# Side-chain swaps in an antibody against a Mesorhizobium DUF6894 protein

The target was a DUF6894 domain-containing protein from Mesorhizobium: MPVFFFDIQDGKTRSPDTEGTEYLGIAEAQADAIRMLVAIAQDEWHDGVKSALAVQVYDDKHRPVVAAKIDCAVTVYDGPLRAN

The starting binder was an antibody Fv: VH: QVQLVESGGGVVRPGRSLRLSCAASGFTISDYDMNWVRQAPGKGLEWVAYIRRKFGIKYYRDSVKGRFTISRDDSKNTLYLQMNSLRTEDTAVYYCARDPNNGKLQLFLRLGMDVWGLGTTVTVSS VL: DIVMTQSPLSLSVTPGEPASISCRSSQSVLLYGKYNLLDWYLQKPGHSPQLLIYLASTRFSGVPDRFSGSGSGTEYTLKISRVEAEDVGVYYCMQSYDFPFTFGQGTKLEIK

Co-folded model of the target and the binder:
């Protein structure tokens, strides 16, 4: 089965993958990349929103094959007391 | 021979914290995905948390999200469950369990929890 | 969440007779049309759970061949061809297809 490598960017922290993981194909690697990002966001963002999470997926020849990211932005509006 | 031994259980009041430990011997804990599973007195098994060996990605049941944290310390060959804001419904025997998926197969091709600890008892009561 | 429903919840069996436990999932746990992500565990009285069957039908190392698993998609069965006294305990199915992982309610097996 083809092997894919995941390079995860979590704010300023980069987590490269030197081992790789076997998948049935690119579609399955993409699905797992998305699940990884969602799981990281759920764990880390329950206390507040962080900046971007991203993953770059490479094949066994180090060619990029999938990129995925999650962004979350929060806007807090002033209450009625500041409407003037 | 492969073994998991939990510790750190006890009796505490609601709202307090406990940290459970799961010491691994006969294998390297960082080579495997790991689980916590609990069992309330007289009840069935309930999965609690999972940590992937790669990247330490963590998954939780909804009822413990934000209160419990799974982690591991590879230098001590030990898995942890930090339990904050404990509730009476968290009363259970807590087991750690090994998943033989060593990260070479994708996350969702799991081969069962092949090694279980003996369990440690957590009682949350007023 | 994927709900796992076992039946029966209690089973009394004469030694040497067969036993059968069913497990139904609220949605398919068949991955890629190939891998049934369904485990069977036995918890003997006073003990931790132990793995019997994984991938619906693969016996874990050291499990006697009187235990067999079958099924696909949403319907799964554990069979014991000839029940022995050491088989008493509570049997659980579990799906590992999606988080949260979920167990069935358990089936208590007793000897009559």
């Amino acid at each position: 089965m083809p092997v894919f490598f995941f390079d995860i960017q979590d704010g300023k922290t980069r987590s490269p993958d030197t081992e790789g993981t076997e998948y049935l194909g690119i579609a399955e690697a993409q699905a797992d990349a998305i699940r990884m990002l969602v799981a990281i966001a759920q764990d880390e963002w329950h206390d507040g929103v962080k900046s971007a999470l991203a993953v770059q997926v490479y094949d066994d020849k180090h060619r990029p094959v999938v990129a995925a990211k999650i962004d979350c932005a929060v806007t807090v509006y002033d209450g009625p007391l500041r409407a003037n | 021979q492969v073994q998991l031994v939990e510790s750190g259980g006890g009796v505490v009041r609601p709202g307090r914290s406990l940290r459970l430990s799961c010491a691994a011997s006969g294998f390297t804990i960082s080579d495997y995905d790991m689980n916590w599973v609990r069992q309330a007195p007289g009840k069935g098994l309930e999965w609690v948390a999972y940590i992937r060996r790669k990247f330490g990605i963590k998954y939780y049941r909804d009822s413990v999200k934000g209160r419990f944290t799974i982690s591991r310390d590879d230098s001590k060959n030990t898995l942890y469950l930090q339990m904050n804001s404990l509730r009476t419904e968290d009363t259970a025997v807590y087991y750690c369990a090994r998943d033989p998926n060593n990260g070479k197969l994708q996350l969702f091709l799991r081969l069962g929890m092949d090694v279980w600890g003996l369990g440690t008892t957590v009682t949350v009561s007023s | 969440d994927i709900v796992m429903t076992q039946s029966p919840l209690s089973l009394s069996v004469t030694p040497g007779e067969p036993a059968s436990i069913s497990c139904r999932s609220s949605q398919s746990v068949l991955l890629y049309g190939k891998y049934n992500l369904l485990d069977w565990y036995l918890q003997k009285p006073g003990h931790s759970p132990q793995l019997l069957i994984y991938l619906a039908s693969t016996r874990f190392s050291g499990v006697p061949d009187r235990f067999s698993g079958s099924g696909s998609g949403t319907e799964y069965t554990l069979k014991i061809s000839r029940v022995e006294a050491e088989d008493v305990g509570v049997y659980y199915c579990m799906q590992s297809y999606d988080f949260p992982f979920t167990f069935g309610q358990g089936t208590k097996l007793e000897i009559k």

Numbering runs sequentially along each chain, not by an antibody scheme. Structures and outcomes alike were computed, not measured, and reflect how a model judged each variant's predicted interface.

The site combined an acidic target loop (Asp17 to Leu24), a helical stretch (Glu28 to Asp43) and the strand residues Phe6 and Ile8. The antibody met it with heavy-chain CDR-H2 and CDR-H3, plus light-chain Tyr32 in CDR-L1. Each round altered the best design so far, called the parent.

## 1. Heavy-chain p.Phe108Met

Heavy-chain p.Phe108Met ranked lower than the parent. In CDR-H3, Phe108 had rested against target Arg35, whereas the methionine variant could not be placed reliably. An aromatic face may suit arginine better than a flexible thioether does.

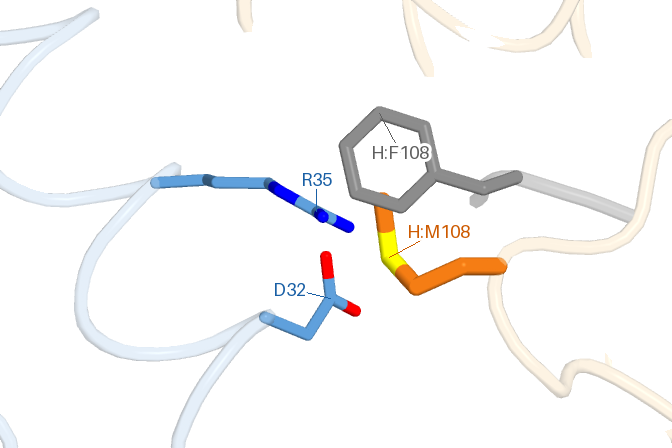
Heavy-chain p.Phe108Met is shown with the old side chain gray, the new one orange, and target Asp32 and Arg35 blue. The close-ups each come from a single predicted structure, whose polar contacts are dashed; the text goes by what most predictions agree on, which may be fewer bonds.

## 2. Heavy-chain p.Phe108Tyr

Heavy-chain p.Phe108Tyr ranked far worse. Tyrosine retained the ring that had met target Arg35, yet no dependable complex emerged. Its added hydroxyl may have been too bulky or too polar for this position.

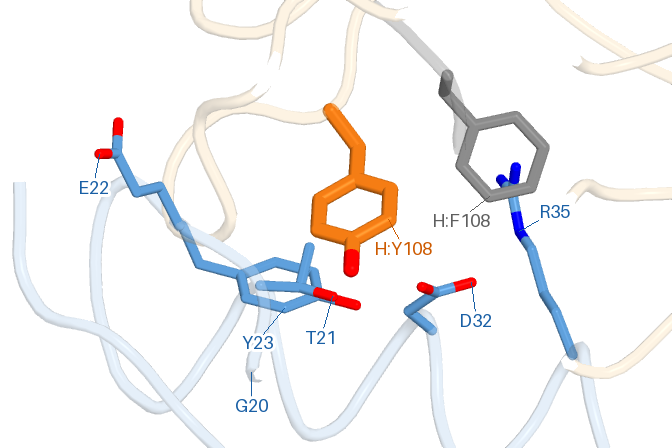
Heavy-chain p.Phe108Tyr is overlaid on the parent's pose, near target Thr21, Tyr23, Asp32 and Arg35.

## 3. Light-chain p.Tyr32Leu

Light-chain p.Tyr32Leu underperformed badly in silico. The tyrosine had lain against target Leu24 and Glu28, and with leucine the binding geometry became uncertain. A hydrophobic side chain alone was apparently not enough.

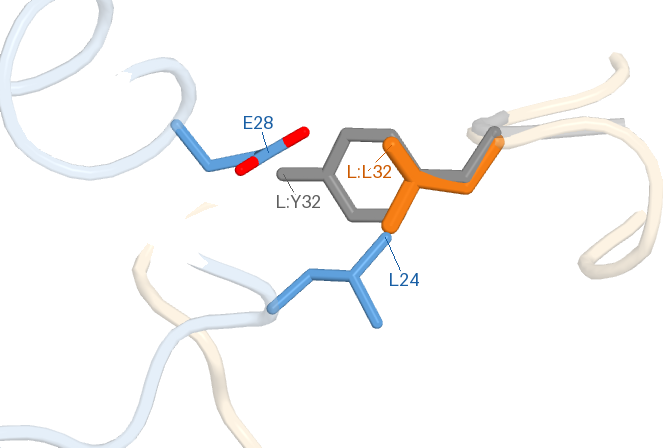
Light-chain p.Tyr32Leu is superimposed on the parent's pose beside target Leu24 and Glu28.

## 4. Heavy-chain p.Arg52Met

Heavy-chain p.Arg52Met ranked higher and became the parent. Arg52, in CDR-H2, had formed a salt bridge with target Asp32 and touched target Met36; methionine made no consistent contact.

Elsewhere, heavy-chain Leu107 settled against target Phe6 and Thr21, and heavy-chain Lys54 gained a salt bridge to target Glu19 while losing its hydrogen bond to the target Gly20 backbone. Heavy-chain Phe55 left target Ser15, and light-chain Tyr32 left target Leu24. Removing the arginine may have let CDR-H3 seat better, outweighing the lost salt bridge.

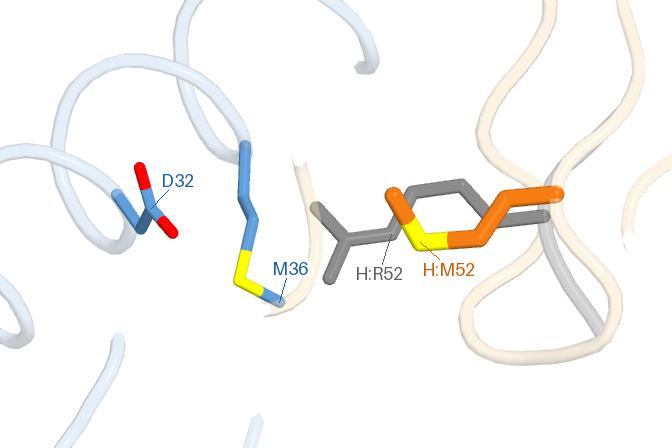
Heavy-chain p.Arg52Met appears with target Asp32 and Met36.

## 5. Heavy-chain p.Lys104Thr

With heavy-chain p.Lys104Thr, the design ranked below its new parent. Both versions of this CDR-H3 residue made a backbone hydrogen bond with target Glu22, but heavy-chain Arg53 lost its salt bridge to target Glu19. The branched threonine may have disturbed the neighboring loop indirectly.

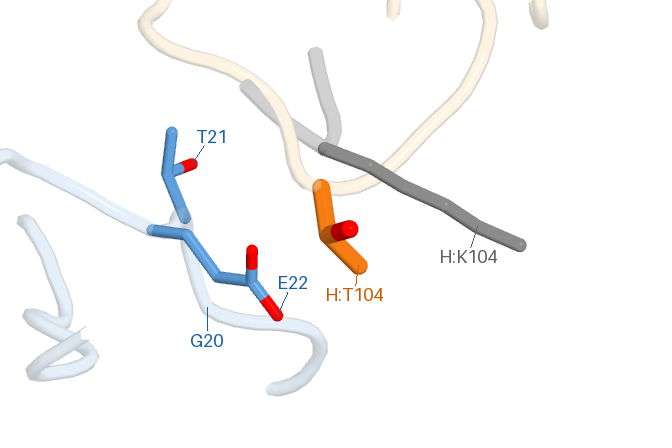
Target Gly20, Thr21 and Glu22 accompany heavy-chain p.Lys104Thr.

## 6. Heavy-chain p.Phe108Met and light-chain p.Tyr32Phe

Pairing heavy-chain p.Phe108Met with light-chain p.Tyr32Phe ranked far lower. In this parent, heavy-chain Phe108 touched target Asp32, Arg35 and Met36. Light-chain Tyr32 leaned on target Glu28 and hydrogen-bonded to its backbone and to target Asp32.

The variant had no trustworthy placement. Losing the tyrosine hydroxyl plausibly mattered, but the methionine swap had already cost ground alone, so the effects could not be separated.

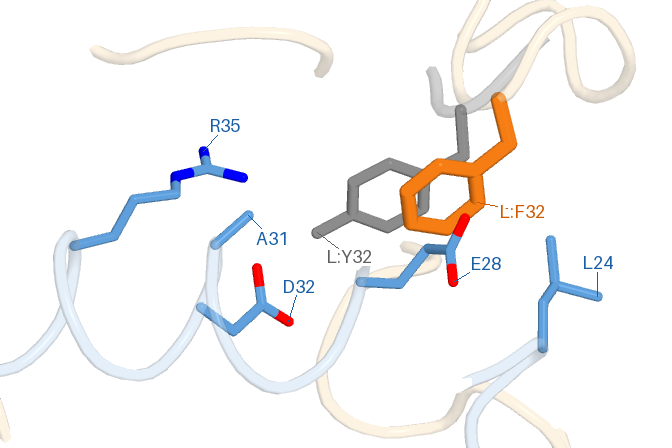
Light-chain p.Tyr32Phe is overlaid on the parent's pose near target Leu24, Glu28, Asp32 and Arg35.

## 7. Heavy-chain p.Gln106Glu

Heavy-chain p.Gln106Glu underperformed by a wide margin in silico. Gln106, in CDR-H3, had paired its backbone with that of target Glu22 and touched target Tyr23. The glutamate variant found no convincing pose. Since the side chains are similar in size, repulsion from target Glu22, Glu28 and Asp32 was a likely cause.

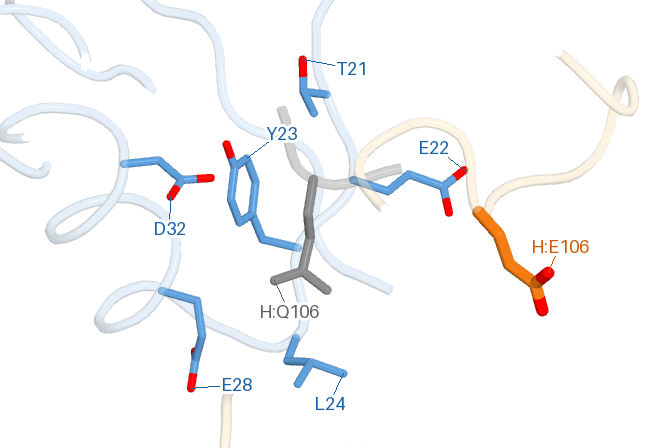
Heavy-chain p.Gln106Glu is set onto the parent's pose among target Glu22, Tyr23, Glu28 and Asp32.

## 8. Heavy-chain p.Phe108Ser and p.Arg110Tyr

Together, heavy-chain p.Phe108Ser and p.Arg110Tyr ranked much worse. Phe108 had covered target Asp32, Arg35 and Met36, while Arg110, also in CDR-H3, had no lasting target contact. The new complex could not be modelled with confidence. Small, polar serine probably could not replace the ring, although neither swap was tested alone.

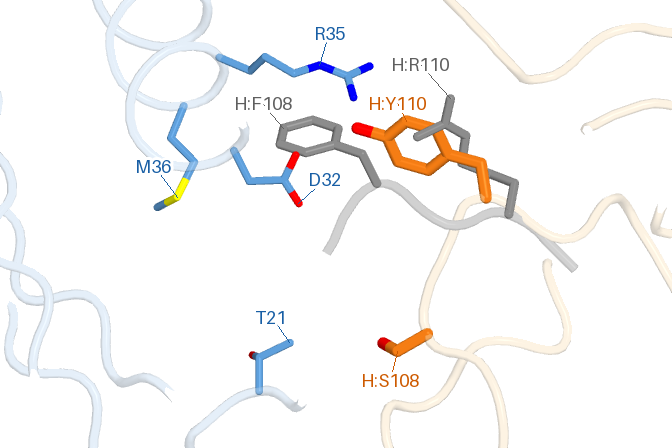
Heavy-chain p.Phe108Ser and p.Arg110Tyr are superimposed on the parent's pose with target Thr21, Asp32, Arg35 and Met36.

## 9. Heavy-chain p.Tyr59Phe

Heavy-chain p.Tyr59Phe ranked about level with the parent and was not kept. Either ring at this CDR-H2 position rested on target Ala39, suggesting that the hydroxyl was dispensable. Light-chain Tyr32 regained target Leu24 and light-chain Asp98 formed a salt bridge with target Arg35, without evident benefit.

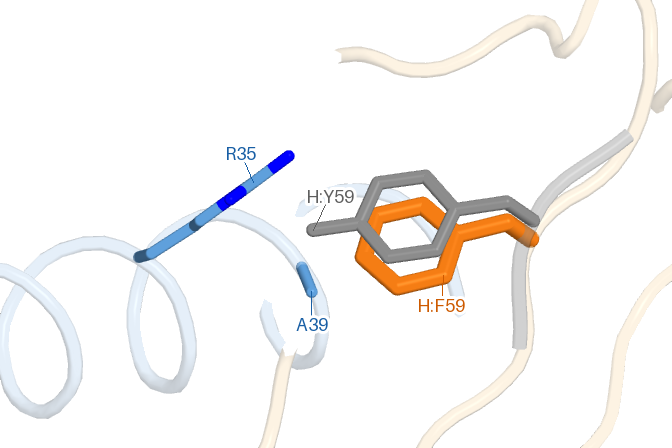
Heavy-chain p.Tyr59Phe is drawn beside target Arg35 and Ala39.

## 10. Heavy-chain p.Ile57Asn and p.Phe108Asn

The double swap of heavy-chain p.Ile57Asn and p.Phe108Asn ranked far lower. Ile57, in CDR-H2, had nestled against target Met36, Ala39 and Ile40, next to the helical surface covered by heavy-chain Phe108. No reliable arrangement remained. Polar amides were presumably poor substitutes for this hydrophobic packing, though each swap's share was unknown.

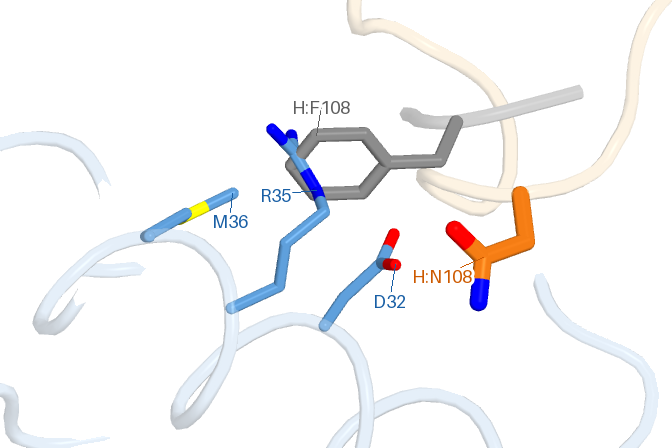
Heavy-chain p.Phe108Asn appears with target Asp32, Arg35 and Met36.

## 11. Heavy-chain p.Gly103Asn

Heavy-chain p.Gly103Asn left the ranking essentially unchanged, so the parent stayed. The CDR-H3 glycine had only grazed target Gly20 and Thr21. Asparagine hydrogen-bonded to target Glu19 and made a backbone bond with target Glu22, while heavy-chain Lys54 lost its hydrogen bond to target Thr21. The gains and the loss may have cancelled.

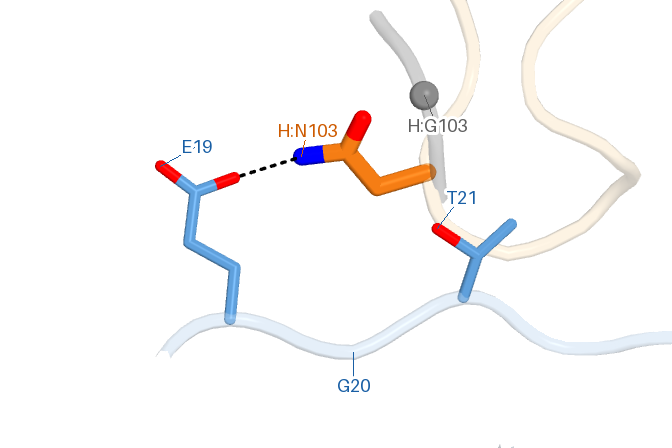
Target Glu19, Gly20 and Thr21 are shown around heavy-chain p.Gly103Asn.

## 12. Heavy-chain p.Gln106Gly

Heavy-chain p.Gln106Gly outperformed the parent in silico and was carried forward. Glycine gave up the packing against target Tyr23 but kept the backbone bond with target Glu22. Heavy-chain Gly103 and Leu105 now also bonded to that backbone, replacing heavy-chain Lys104, and light-chain Tyr32 gained packing against target Asp32.

Glycine can adopt backbone angles that other residues disfavor, which may have let CDR-H3 follow the target loop more closely, without the charge introduced in round 7.

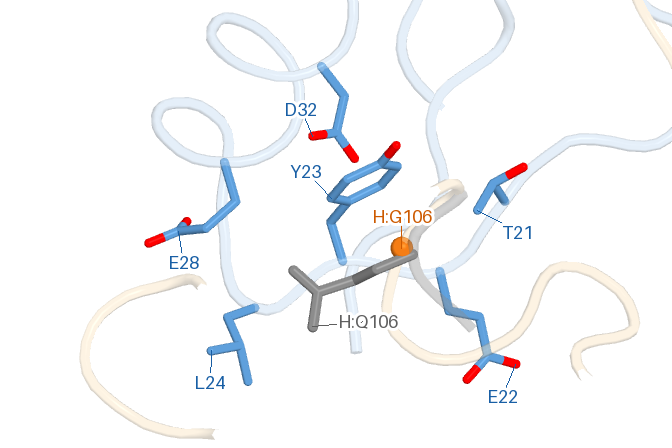
Heavy-chain p.Gln106Gly is drawn with target Glu22, Tyr23, Glu28 and Asp32.

## 13. Light-chain p.Asp98Gln

Light-chain p.Asp98Gln roughly tied with the parent and was not adopted. The CDR-L3 aspartate had merely brushed target Arg35, and glutamine made no persistent contact. This peripheral charge seemed to contribute little.

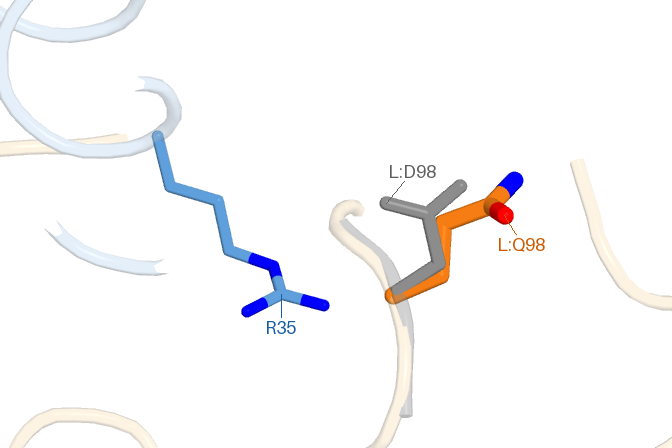
Light-chain p.Asp98Gln is shown with target Arg35.

## 14. Heavy-chain p.Lys54Trp

Heavy-chain p.Lys54Trp ranked far worse. The CDR-H2 lysine had formed salt bridges with target Asp17 and Glu19, and hydrogen bonds to target Thr21 and the Gly20 backbone. With tryptophan, the antibody's placement became unreliable. A bulky, neutral ring probably could not stand in for a charged amine in this oxygen-rich loop.

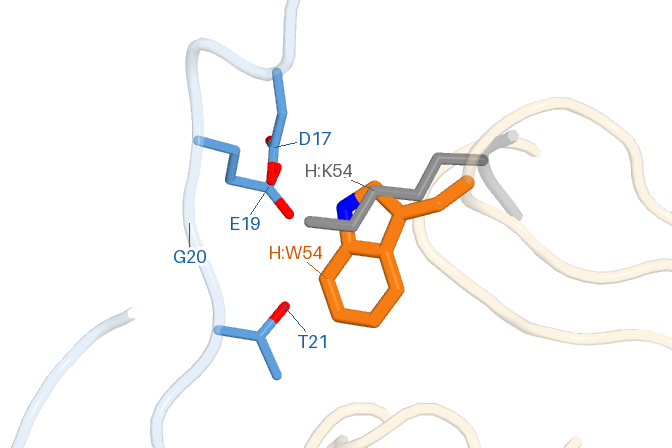
Heavy-chain p.Lys54Trp is overlaid on the parent's pose among target Asp17, Glu19, Gly20 and Thr21.

## 15. Heavy-chain p.Phe55Pro

The ranking fell sharply with heavy-chain p.Phe55Pro. The CDR-H2 phenylalanine had spanned target Phe6, Ile8, Asp17 and Met36, of which proline reached only Ile8 and Met36. Heavy-chain Leu105 also lost its backbone bond with target Glu22. Proline likely underfilled this largely hydrophobic patch and may have constrained the loop.

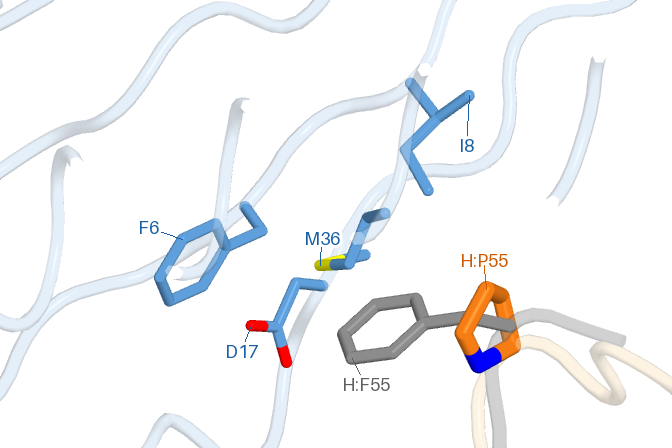
Heavy-chain p.Phe55Pro appears beside target Phe6, Ile8, Asp17 and Met36.

## 16. Heavy-chain p.Arg53Asn

Heavy-chain p.Arg53Asn probably underperformed in silico, and the parent was retained. Arginine's salt bridge from CDR-H2 to target Glu19 disappeared, with no stable contact replacing it. Heavy-chain Gly103 and Leu105 also lost their backbone bonds with target Glu22. As in round 5, the result hinted that this salt bridge was useful.

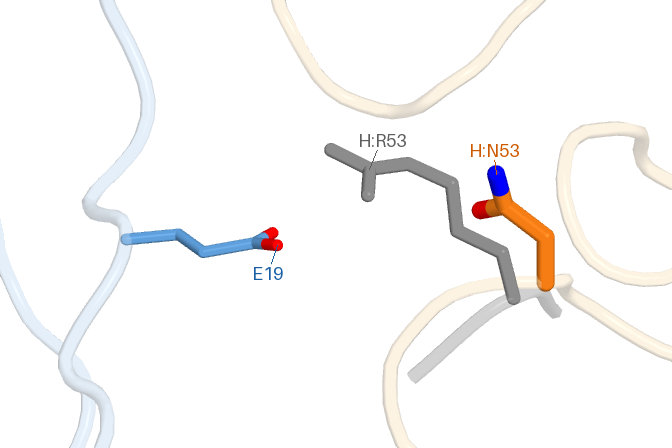
Heavy-chain p.Arg53Asn is drawn next to target Glu19.

## 17. Heavy-chain p.Leu107Val and light-chain p.Tyr97Asn

Combining heavy-chain p.Leu107Val with light-chain p.Tyr97Asn ranked better, and both swaps entered the parent. In CDR-H3, valine preserved leucine's packing against target Phe6 and Thr21 and its backbone's hydrogen bond to target Tyr23, but dropped the contacts with target Met36 and Asp32. In CDR-L3, residue 97 bonded through its backbone to target Arg35 both before and after. The contacts did not explain the gain, and neither swap could be credited alone.

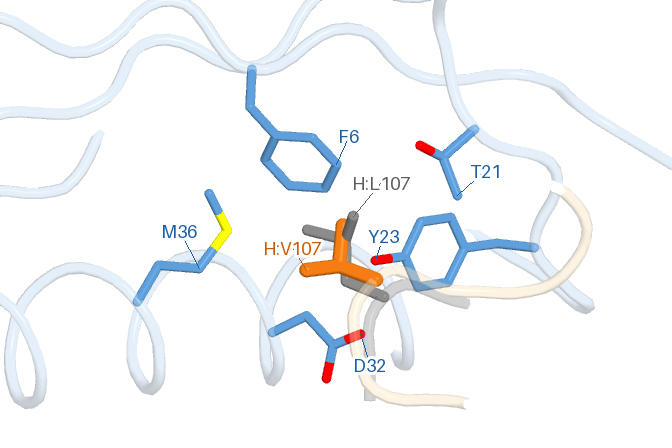
Heavy-chain p.Leu107Val is shown among target Phe6, Thr21, Tyr23, Asp32 and Met36.

## 18. Heavy-chain p.Phe108Leu

Heavy-chain p.Phe108Leu ranked much lower than the parent. Leucine still touched target Asp32 and Arg35 but missed Met36. Heavy-chain Ile57, Leu105 and Val107 lost target Ala39, Met1 and Phe6, respectively. New contacts from heavy-chain Met52 to target Met36, and from heavy-chain Lys54 to target Glu19 and Gly20, did not compensate. The phenyl ring may have helped organize the surrounding interface.

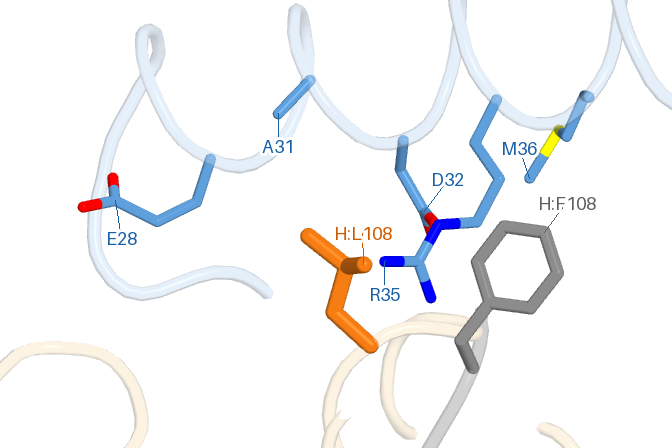
Heavy-chain p.Phe108Leu appears with target Glu28, Ala31, Asp32, Arg35 and Met36.

## The resulting design

The best design came from round 17 and ranked far higher than the start. It carried heavy-chain p.Arg52Met, p.Gln106Gly and p.Leu107Val, plus light-chain p.Tyr97Asn. Its interface was confidently predicted, although heavy-chain Arg110 lay close to the like-charged target Arg35.

Its sequence was: VH: QVQLVESGGGVVRPGRSLRLSCAASGFTISDYDMNWVRQAPGKGLEWVAYIMRKFGIKYYRDSVKGRFTISRDDSKNTLYLQMNSLRTEDTAVYYCARDPNNGKLGVFLRLGMDVWGLGTTVTVSS VL: DIVMTQSPLSLSVTPGEPASISCRSSQSVLLYGKYNLLDWYLQKPGHSPQLLIYLASTRFSGVPDRFSGSGSGTEYTLKISRVEAEDVGVYYCMQSNDFPFTFGQGTKLEIK

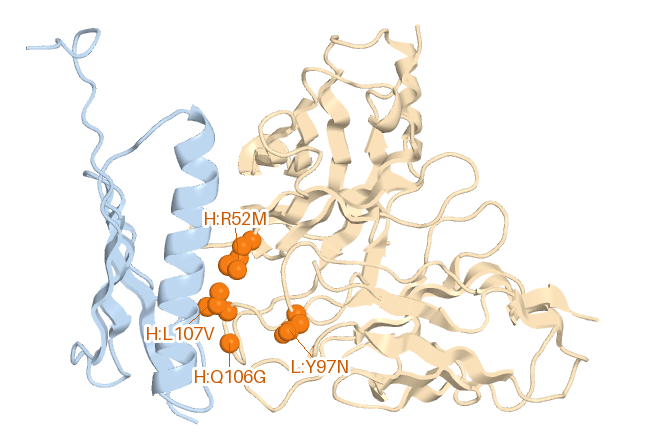
The whole final complex is shown with the target pale blue, the binder pale orange and the side chains that differ from the start as orange spheres.

## What this target wants from a binder

At the target's acidic loop, the predictions favored positive side chains: heavy-chain Lys54 facing target Asp17 and, less certainly, heavy-chain Arg53 facing target Glu19. They also favored backbone pairing with target Glu22, with glycine the best residue tried at heavy-chain 106.

On the helical and strand surfaces, they favored phenylalanine at heavy-chain 108, against target Asp32, Arg35 and Met36, and at heavy-chain 55, over target Phe6 and Ile8. Light-chain 32 did best as tyrosine, offering both a ring and a hydroxyl. Aliphatic heavy-chain Ile57 and Val107 completed the packing, though neither position was tested alone. At heavy-chain 52, neutral methionine was preferred to a salt-bridging arginine, while heavy-chain 59 and light-chain 98 tolerated modest swaps.

For predicted binding, the heavy-chain changes to avoid were replacing Phe108, even conservatively, or placing glutamate at 106, tryptophan at 54, proline at 55 or threonine at 104. On the light chain, leucine at 32 was strongly disfavored.